A tryptophan sits on a strand of the YdhG-like domain-containing protein from Bacteroidota, in a site it shares with tyrosines, a methionine and several polar loops. This protein is the target of a helical, 93-residue minibinder.

Target sequence: MPSKKPANIDEYIADFPAETQALLEQMRATIKNAVPDAHETISYGMPAFKLNSVSIWFAAYKKHIGLYPMYGMDKFKDEMEQYRGKGTKDTLQFTYDKPLPLELIAKIVKYKMEKGQS

Starting binder: MKKIAEKLKIILSNIFEQLREVDEEKEEEAVKYIKKTYKGEVKKYIKLFKEKGIGTEIIARLRALPKEDNPEEIIAYLAILDDYLTKILKKYQ

This is the structural model for those sequences.
Amino acid sequence: MPSKKPANIDEYIADFPAETQALLEQMRATIKNAVPDAHETISYGMPAFKLNSVSIWFAAYKKHIGLYPMYGMDKFKDEMEQYRGKGTKDTLQFTYDKPLPLELIAKIVKYKMEKGQS
Amino acid sequence: MKKIAEKLKIILSNIFEQLREVDEEKEEEAVKYIKKTYKGEVKKYIKLFKEKGIGTEIIARLRALPKEDNPEEIIAYLAILDDYLTKILKKYQ
């Protein structure tokens, strides 16, 4: 748990255990590479990438990393299903007992940012 | 529409902050407090947006919010609403 409100993603990540830091950096790098024009920031205490009026958010929990919002993704429904929590509709959860599906995350994030540009 | 979007964005910001100010193990308690505290305001904005004839996605998420117990789904709904309100506010700059 962070002991202070983070000013940036580096500060957010720094307060987690080393194993979690590595996963958060993988998530951060994957999103940045997939949508290089997106602005990296902290929004409401959480890491966020923003392009115009479309945001991708992620946060570390005790047992998983969450990725939000993940609605309107019928194209990827079958691939995403294993990462839906208990009936979640707009949330993906990546538990720490498995590697992050970086290729899937990149495709999802790119699709969401491109679609949101109308 | 601009003033409505501005006021709701402030309410959503307050909800975000209350969820993020607590440790993960206390988020369920924070959700119960948030739902009780903001239930009336959320219903007011549902009514107001329906009267203005706007945004099916906004109405859907506002309706879902007081029924949602999962703190991460609440965060996702708030993110969707925040993006939509930001889009509205940019339109009226």

All structures and all effects of mutation described here are computed, not measured. Each design is compared with the incumbent, the best so far, and its mutations are carried forward only if it displaces that incumbent.

In the first design, Phe16 to Leu, Glu57 to Arg and Asp83 to Ser are predicted to make the binder less potent. On helix 4, Asp83 hydrogen-bonds to the side chain and backbone of target Ser55; the shorter serine bonds to the target's Ser53 backbone instead. Leu16 trades target Trp57 for Met46, while position 57 has no lasting contact. Either rearrangement could explain the decline.

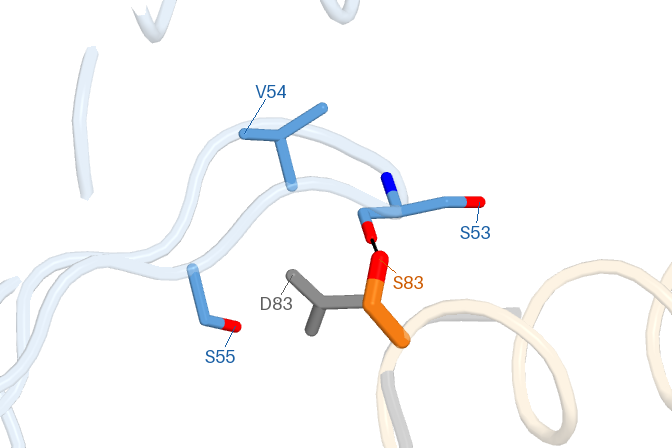
Asp83 to Ser, with the old side chain gray, the new one orange, and target Ser53, Val54 and Ser55 blue. Each close-up shows one of several predicted models, with close polar atoms joined by dashes; the text goes by what most predictions agree on, which may be fewer bonds.

Ile75 to Val merits a look, as it leaves predicted binding about the same. The smaller side chain on helix 4 still rests against target Met46 and Tyr68 and adds Trp57, so the missing methyl group appears dispensable.

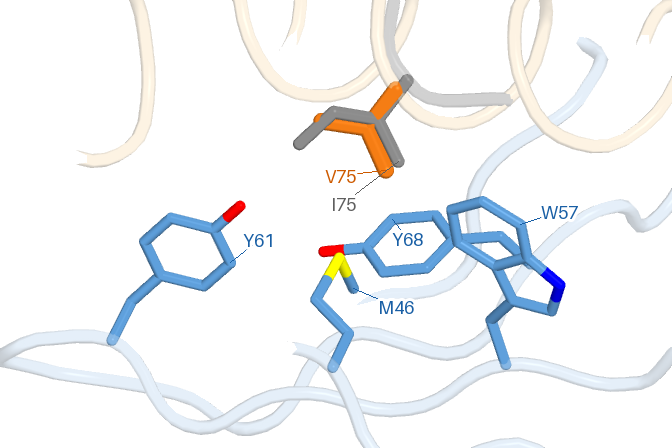
Ile75 to Val among target Met46, Trp57, Tyr61 and Tyr68.

In essence, Arg61 to Lys moves computed affinity neither way. Both residues form a salt bridge from helix 3 to target Asp90, which suggests that either positive group serves.

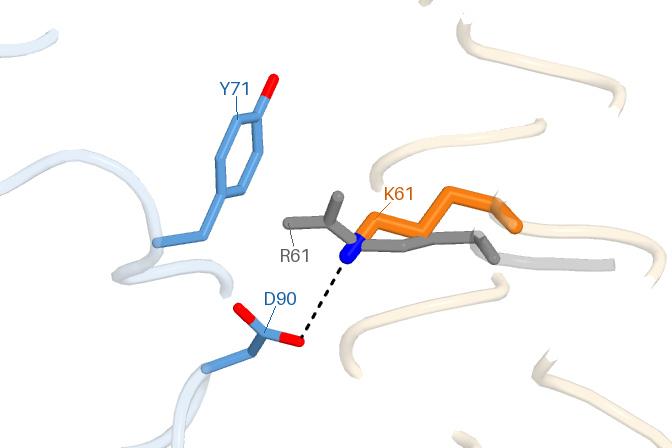
Arg61 to Lys beside target Tyr71 and Asp90.

Asn70 to Leu, Asp83 to Trp and Thr86 to Asn are expected to leave the binder far less potent. The variant cannot be placed reliably, so its contacts are unknown. In the incumbent, loop residue Asn70 and helical Thr86 only graze the target, whereas Asp83 fits against target residues 53 to 55. A bulky indole there is a plausible culprit, though not an isolated one.

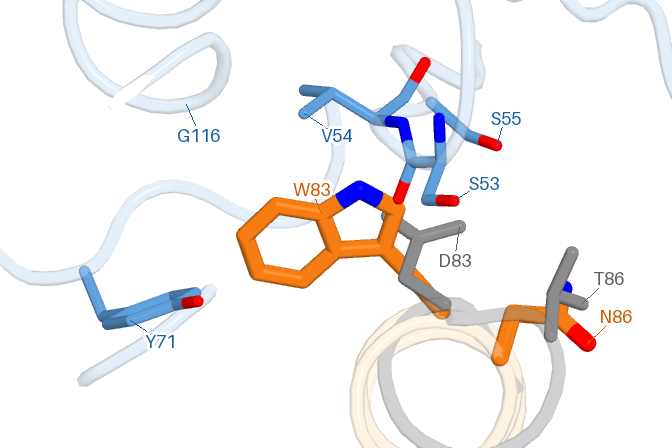
Asp83 to Trp and Thr86 to Asn, overlaid on the incumbent's pose near target Ser53, Val54, Ser55 and Tyr71.

Phe16 to Met, Arg61 to Tyr and Ala76 to Phe deserve attention, since together they severely impair modelled binding. Tyr61 of the binder exchanges the bridge to target Asp90 for a hydrogen bond to target Tyr71, and Met16 loses target Trp57. Phe76 puts a ring where a methyl group met target Tyr68 and Asp90. The whole binder shifts, perhaps to make room, and its Glu24 leaves target Tyr61 and Lys62.

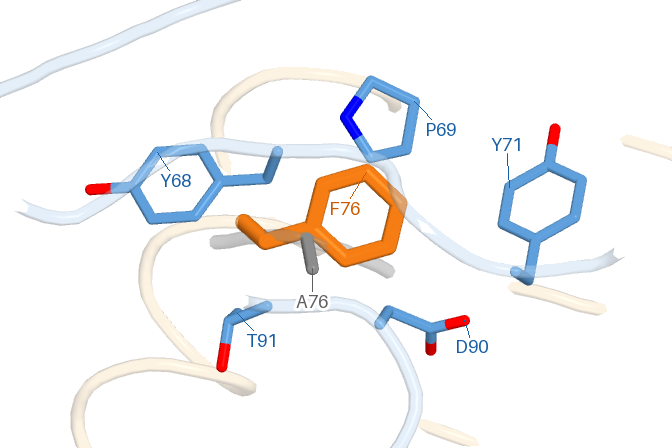
Ala76 to Phe among target Tyr68, Pro69, Tyr71 and Asp90.

Basically, Glu21 to Phe leaves predicted binding where it is. Neither side chain at this helix 1 position holds a contact with the target, so the added hydrophobic surface presumably goes unused.

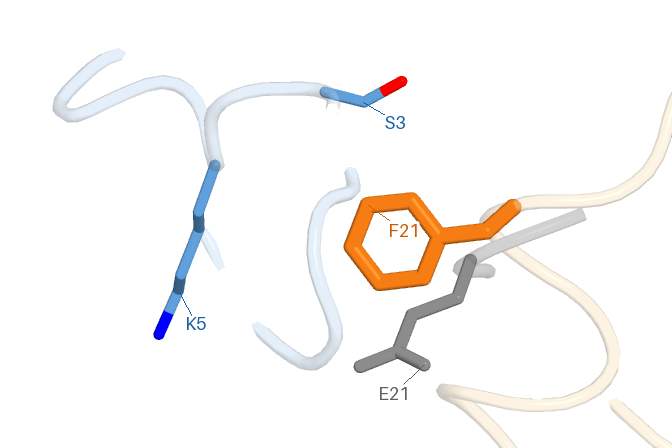
Glu21 to Phe, with target Ser3 and Lys5.

Glu72 to Lys is predicted to weaken the binder. From helix 4, the glutamate hydrogen-bonds to target His64, Tyr68 and Gln93. Lysine lies against target Tyr61 and His64 but makes none of those bonds. This polar cluster seems to call for an acceptor, which an ammonium group cannot supply.

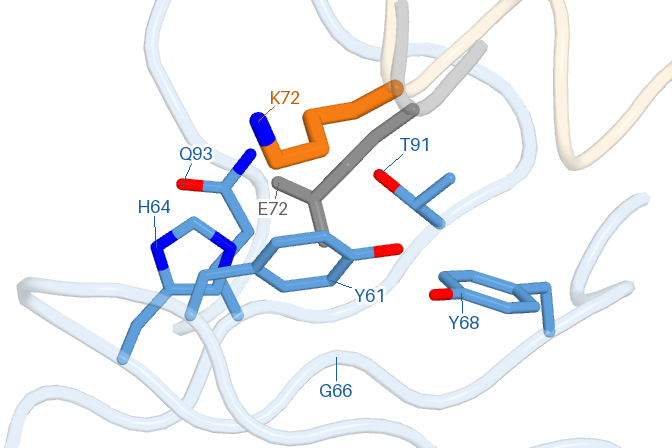
Glu72 to Lys among target Tyr61, His64, Tyr68, Thr91 and Gln93.

Phe16 to Leu, Glu73 to Ala and Ile75 to Val are worth examining, because they lower computed affinity. On helix 4, Glu73 bonds to target Thr91 and the backbone of target Lys89 and Asp90; alanine can only touch Thr88 of that loop. Leu16 also loses target Trp57. Since Val75 is tolerated alone, suspicion falls on the other two mutations.

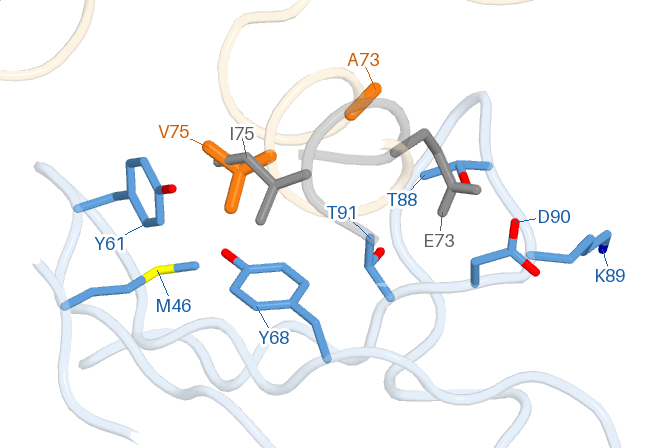
Glu73 to Ala and Ile75 to Val, with target Met46, Tyr68 and Thr88 through Thr91.

Taken together, Glu72 to Asp, Glu73 to Lys and Asp83 to Asn push predicted binding downward. The shorter Asp72 still bonds to target Tyr68 and Gln93 but misses His64. Lys73 gives up the glutamate's hydrogen bonds for one to the target's Gly87 backbone, and Asn83 retains the bond to the target's Ser55 backbone. The cost cannot be assigned to any one change.

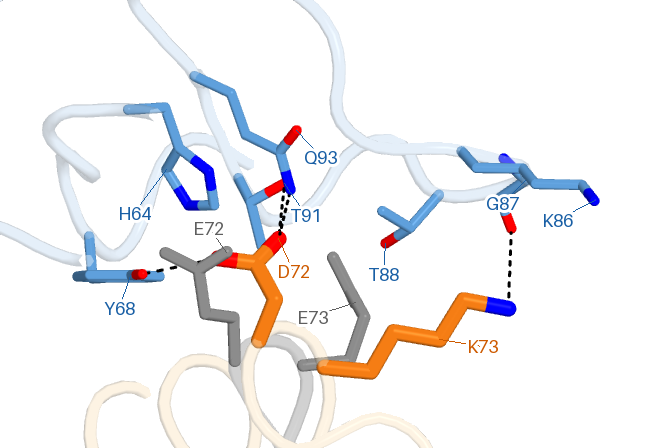
Glu72 to Asp and Glu73 to Lys near target His64, Tyr68, Gly87, Thr88 and Gln93.

Arg20 to Asp, Glu24 to Tyr and Arg61 to Met are expected to make a weaker binder. Position 20, on helix 1, is marginal before and after. On helix 2, Tyr24 keeps target Tyr61 but loses Lys62, and the neutral Met61 cannot bridge to target Asp90. These lost polar contacts may be responsible.

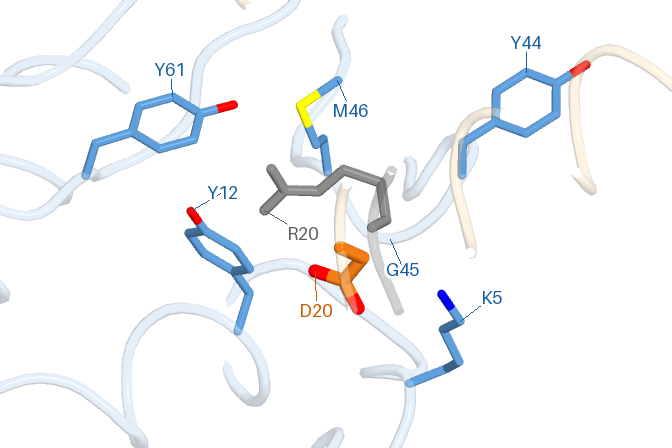
Arg20 to Asp, with target Lys5, Tyr12, Tyr44, Gly45 and Met46.

Ala79 to Leu merits a look, as it improves predicted binding. The alanine on helix 4 reaches only target Trp57 and Pro69; leucine also meets Tyr44, Met46 and Tyr68. Its branched hydrocarbon probably fills a hydrophobic hollow that a methyl group leaves partly empty, even though binder Phe16 and Ile75 give up some packing there. This design becomes the incumbent.

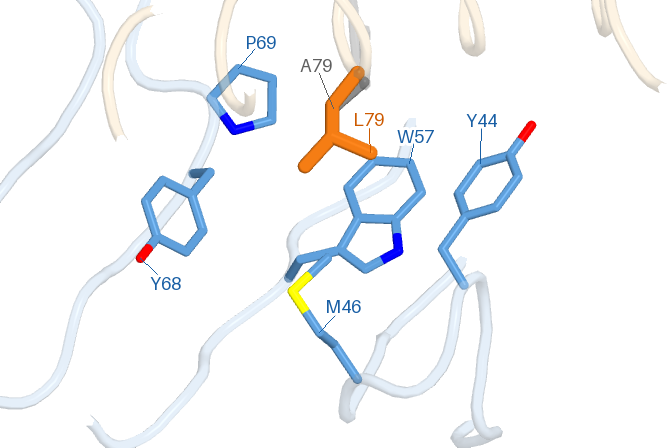
Ala79 to Leu among target Tyr44, Met46, Trp57, Tyr68 and Pro69.

Put simply, Glu24 to Arg drives modelled affinity down. Glutamate lies against target Lys62, whereas arginine finds no stable partner, plausibly because the two positive charges repel.

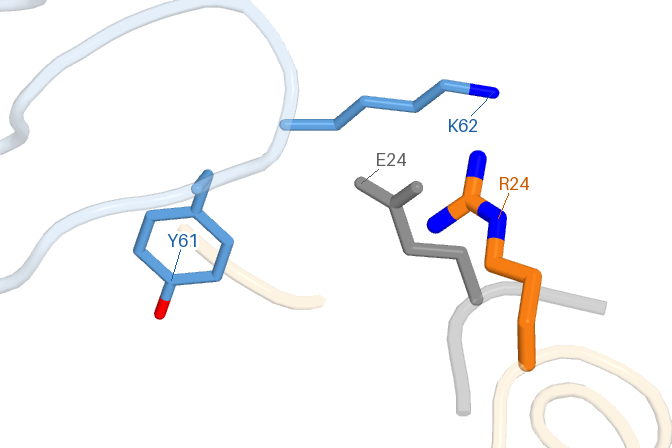
Glu24 to Arg beside target Tyr61 and Lys62.

Asp83 to Asn, now on its own, is predicted to leave the binder about equally potent. The amide loses the bond to the hydroxyl of target Ser55 but rests against that residue and keeps the bond to its backbone. A negative charge thus appears unnecessary here.

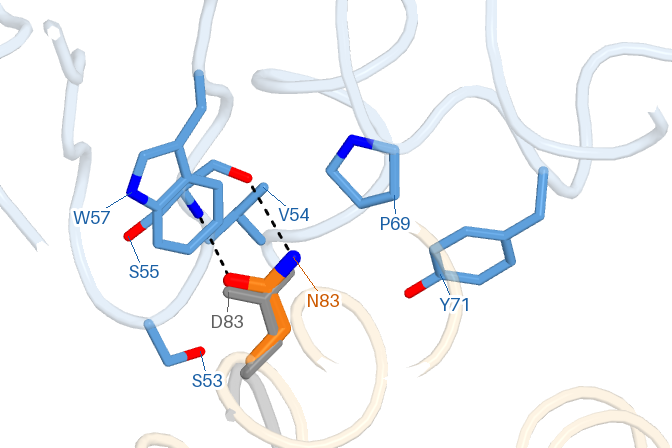
Asp83 to Asn near target Ser53, Val54, Ser55 and Trp57.

Ile75 to Arg, Ile80 to Ser and Asp83 to Asn deserve attention, since together they strengthen modelled binding. Ile75 only skims the target in the incumbent, but Arg75 lies against target Tyr61 and hydrogen-bonds to it. Ser80, also on helix 4, keeps target Pro69 and Tyr71 while releasing Asp90, and Asn83 holds the target's Ser55 backbone. Elsewhere, binder Glu25 gains a salt bridge to target Lys62, and binder Glu72 loses target Thr91 and Gln93. Asn83 alone is neutral, so the gain probably involves position 75, position 80 or the combination. All three mutations join Leu79 in the new incumbent.

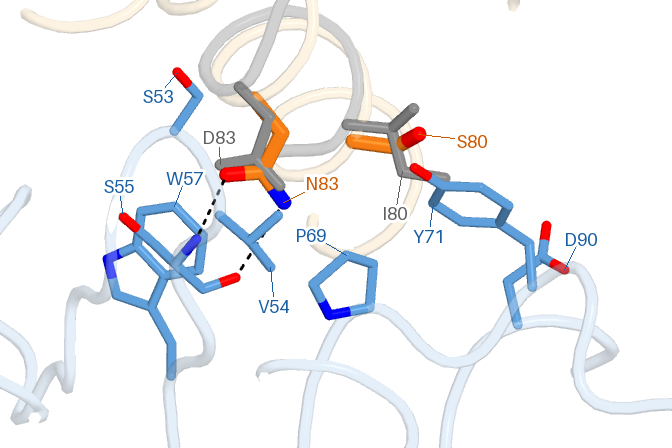
Asp83 to Asn and Ile80 to Ser, with target Val54, Ser55, Pro69, Tyr71 and Asp90.

In essence, Lys90 to Arg moves predicted affinity neither way. Near the end of helix 4, arginine settles against target Asn52 and Ser53, which lysine only brushes. Binder Lys87 meanwhile loses target Ser53, so the changes may cancel.

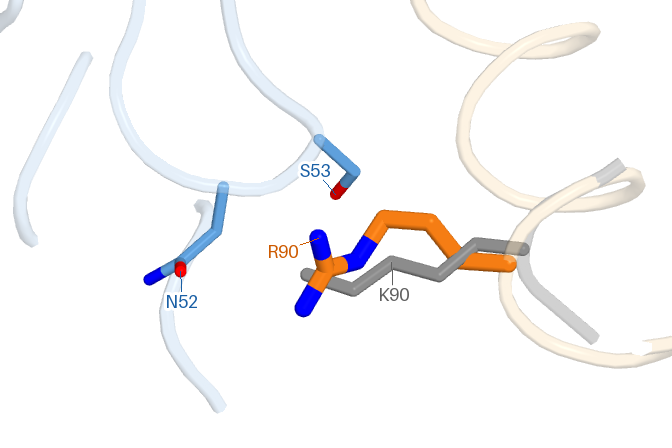
Lys90 to Arg beside target Asn52 and Ser53.

Phe16 to Leu, Glu17 to Asp and Glu72 to Leu are expected to make the binder much less potent. Asp17 preserves a salt bridge from helix 1 to target Lys5, but Leu16 loses target Met46. Leu72 touches target Tyr61 and cannot hydrogen-bond to His64 or Tyr68. That loss echoes the lysine at position 72, although the accompanying mutations may deepen the fall.

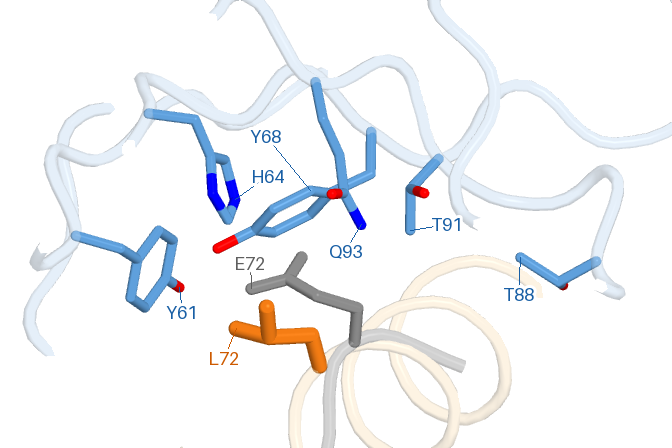
Glu72 to Leu among target Tyr61, His64, Tyr68 and Gln93.

Glu25 to Lys is worth examining, because it reduces computed affinity. Reversing this charge on helix 2 removes the salt bridge to target Lys62. The binder's neighboring Glu24 also loses its bond to that lysine's backbone and its contact with target Tyr61. As at position 24, a positive charge seems ill suited to this edge of the site.

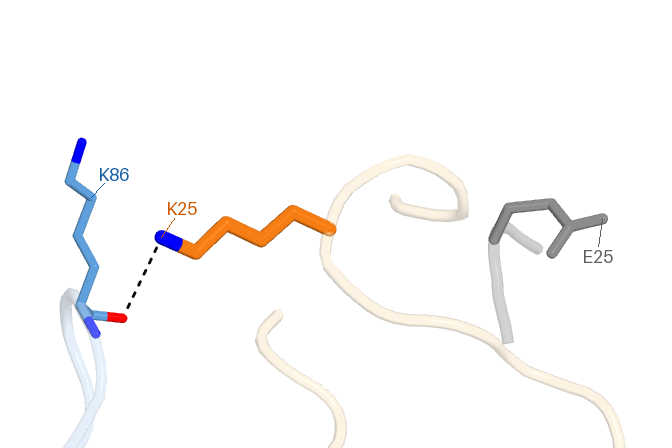
Glu25 to Lys, with the old binder overlaid on the new pose and target Lys86 drawn.

Basically, Lys87 to Asp leaves predicted binding level. Either residue on helix 4 leans on target Ser53, an uncharged partner, which may be why this charge reversal is tolerated.

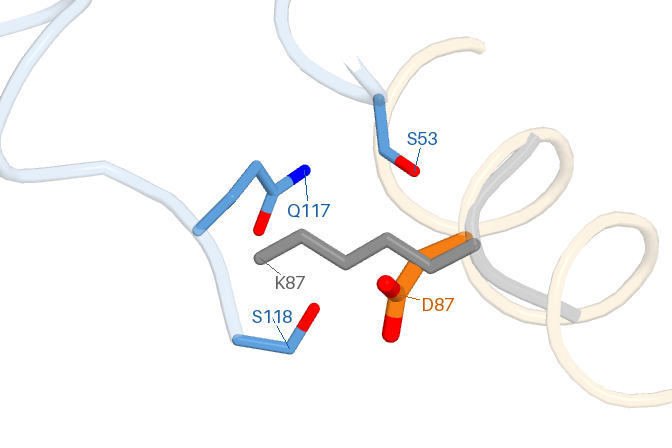
Lys87 to Asp, with target Ser53, Gln117 and Ser118.

The best design overall carries Ile75 to Arg, Ala79 to Leu, Ile80 to Ser and Asp83 to Asn. It is predicted to bind far better than the starting binder, and its interface is modelled with confidence.

Final binder: MKKIAEKLKIILSNIFEQLREVDEEKEEEAVKYIKKTYKGEVKKYIKLFKEKGIGTEIIARLRALPKEDNPEEIRAYLLSLDNYLTKILKKYQ

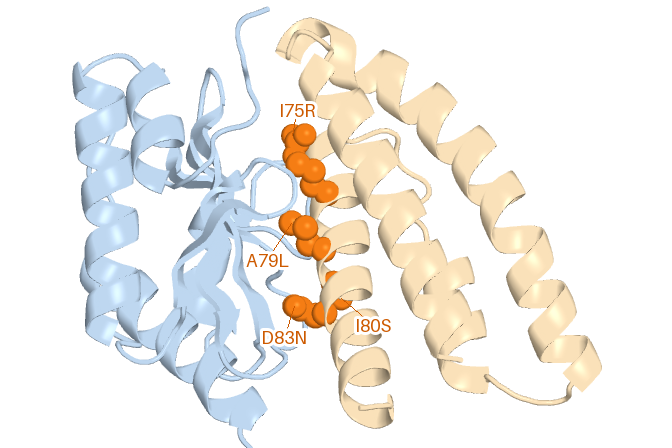
The final complex, with the target pale blue, the binder pale orange and the side chains that differ from the start as orange spheres.

Against this target, the predictions favor a binder whose helix 4 presents a hydrophobic center between polar anchors. Leucine at position 79, set among target Tyr44, Met46, Trp57 and Tyr68, is the one gain traced to a single mutation. On one side, glutamate is favored at 72, bonding to target His64 and Tyr68. On the other, aspartate or asparagine at 83 holds the target's Ser55 backbone. Glutamates at 24 and 25 suit the region around target Lys62. Arg75 and Ser80 are favored as part of a combination, and the case for retaining Phe16, Glu73, a small residue at 76 and a positive one at 61 likewise rests on designs with several mutations.

The predictions disfavor positive charge at binder positions 24, 25 and 72. Designs containing leucine at 72 or a large aromatic residue at 76 or 83 fare worst, though none of these is tested alone. The substitutions tried at positions 21, 87 and 90 make little difference to predicted binding.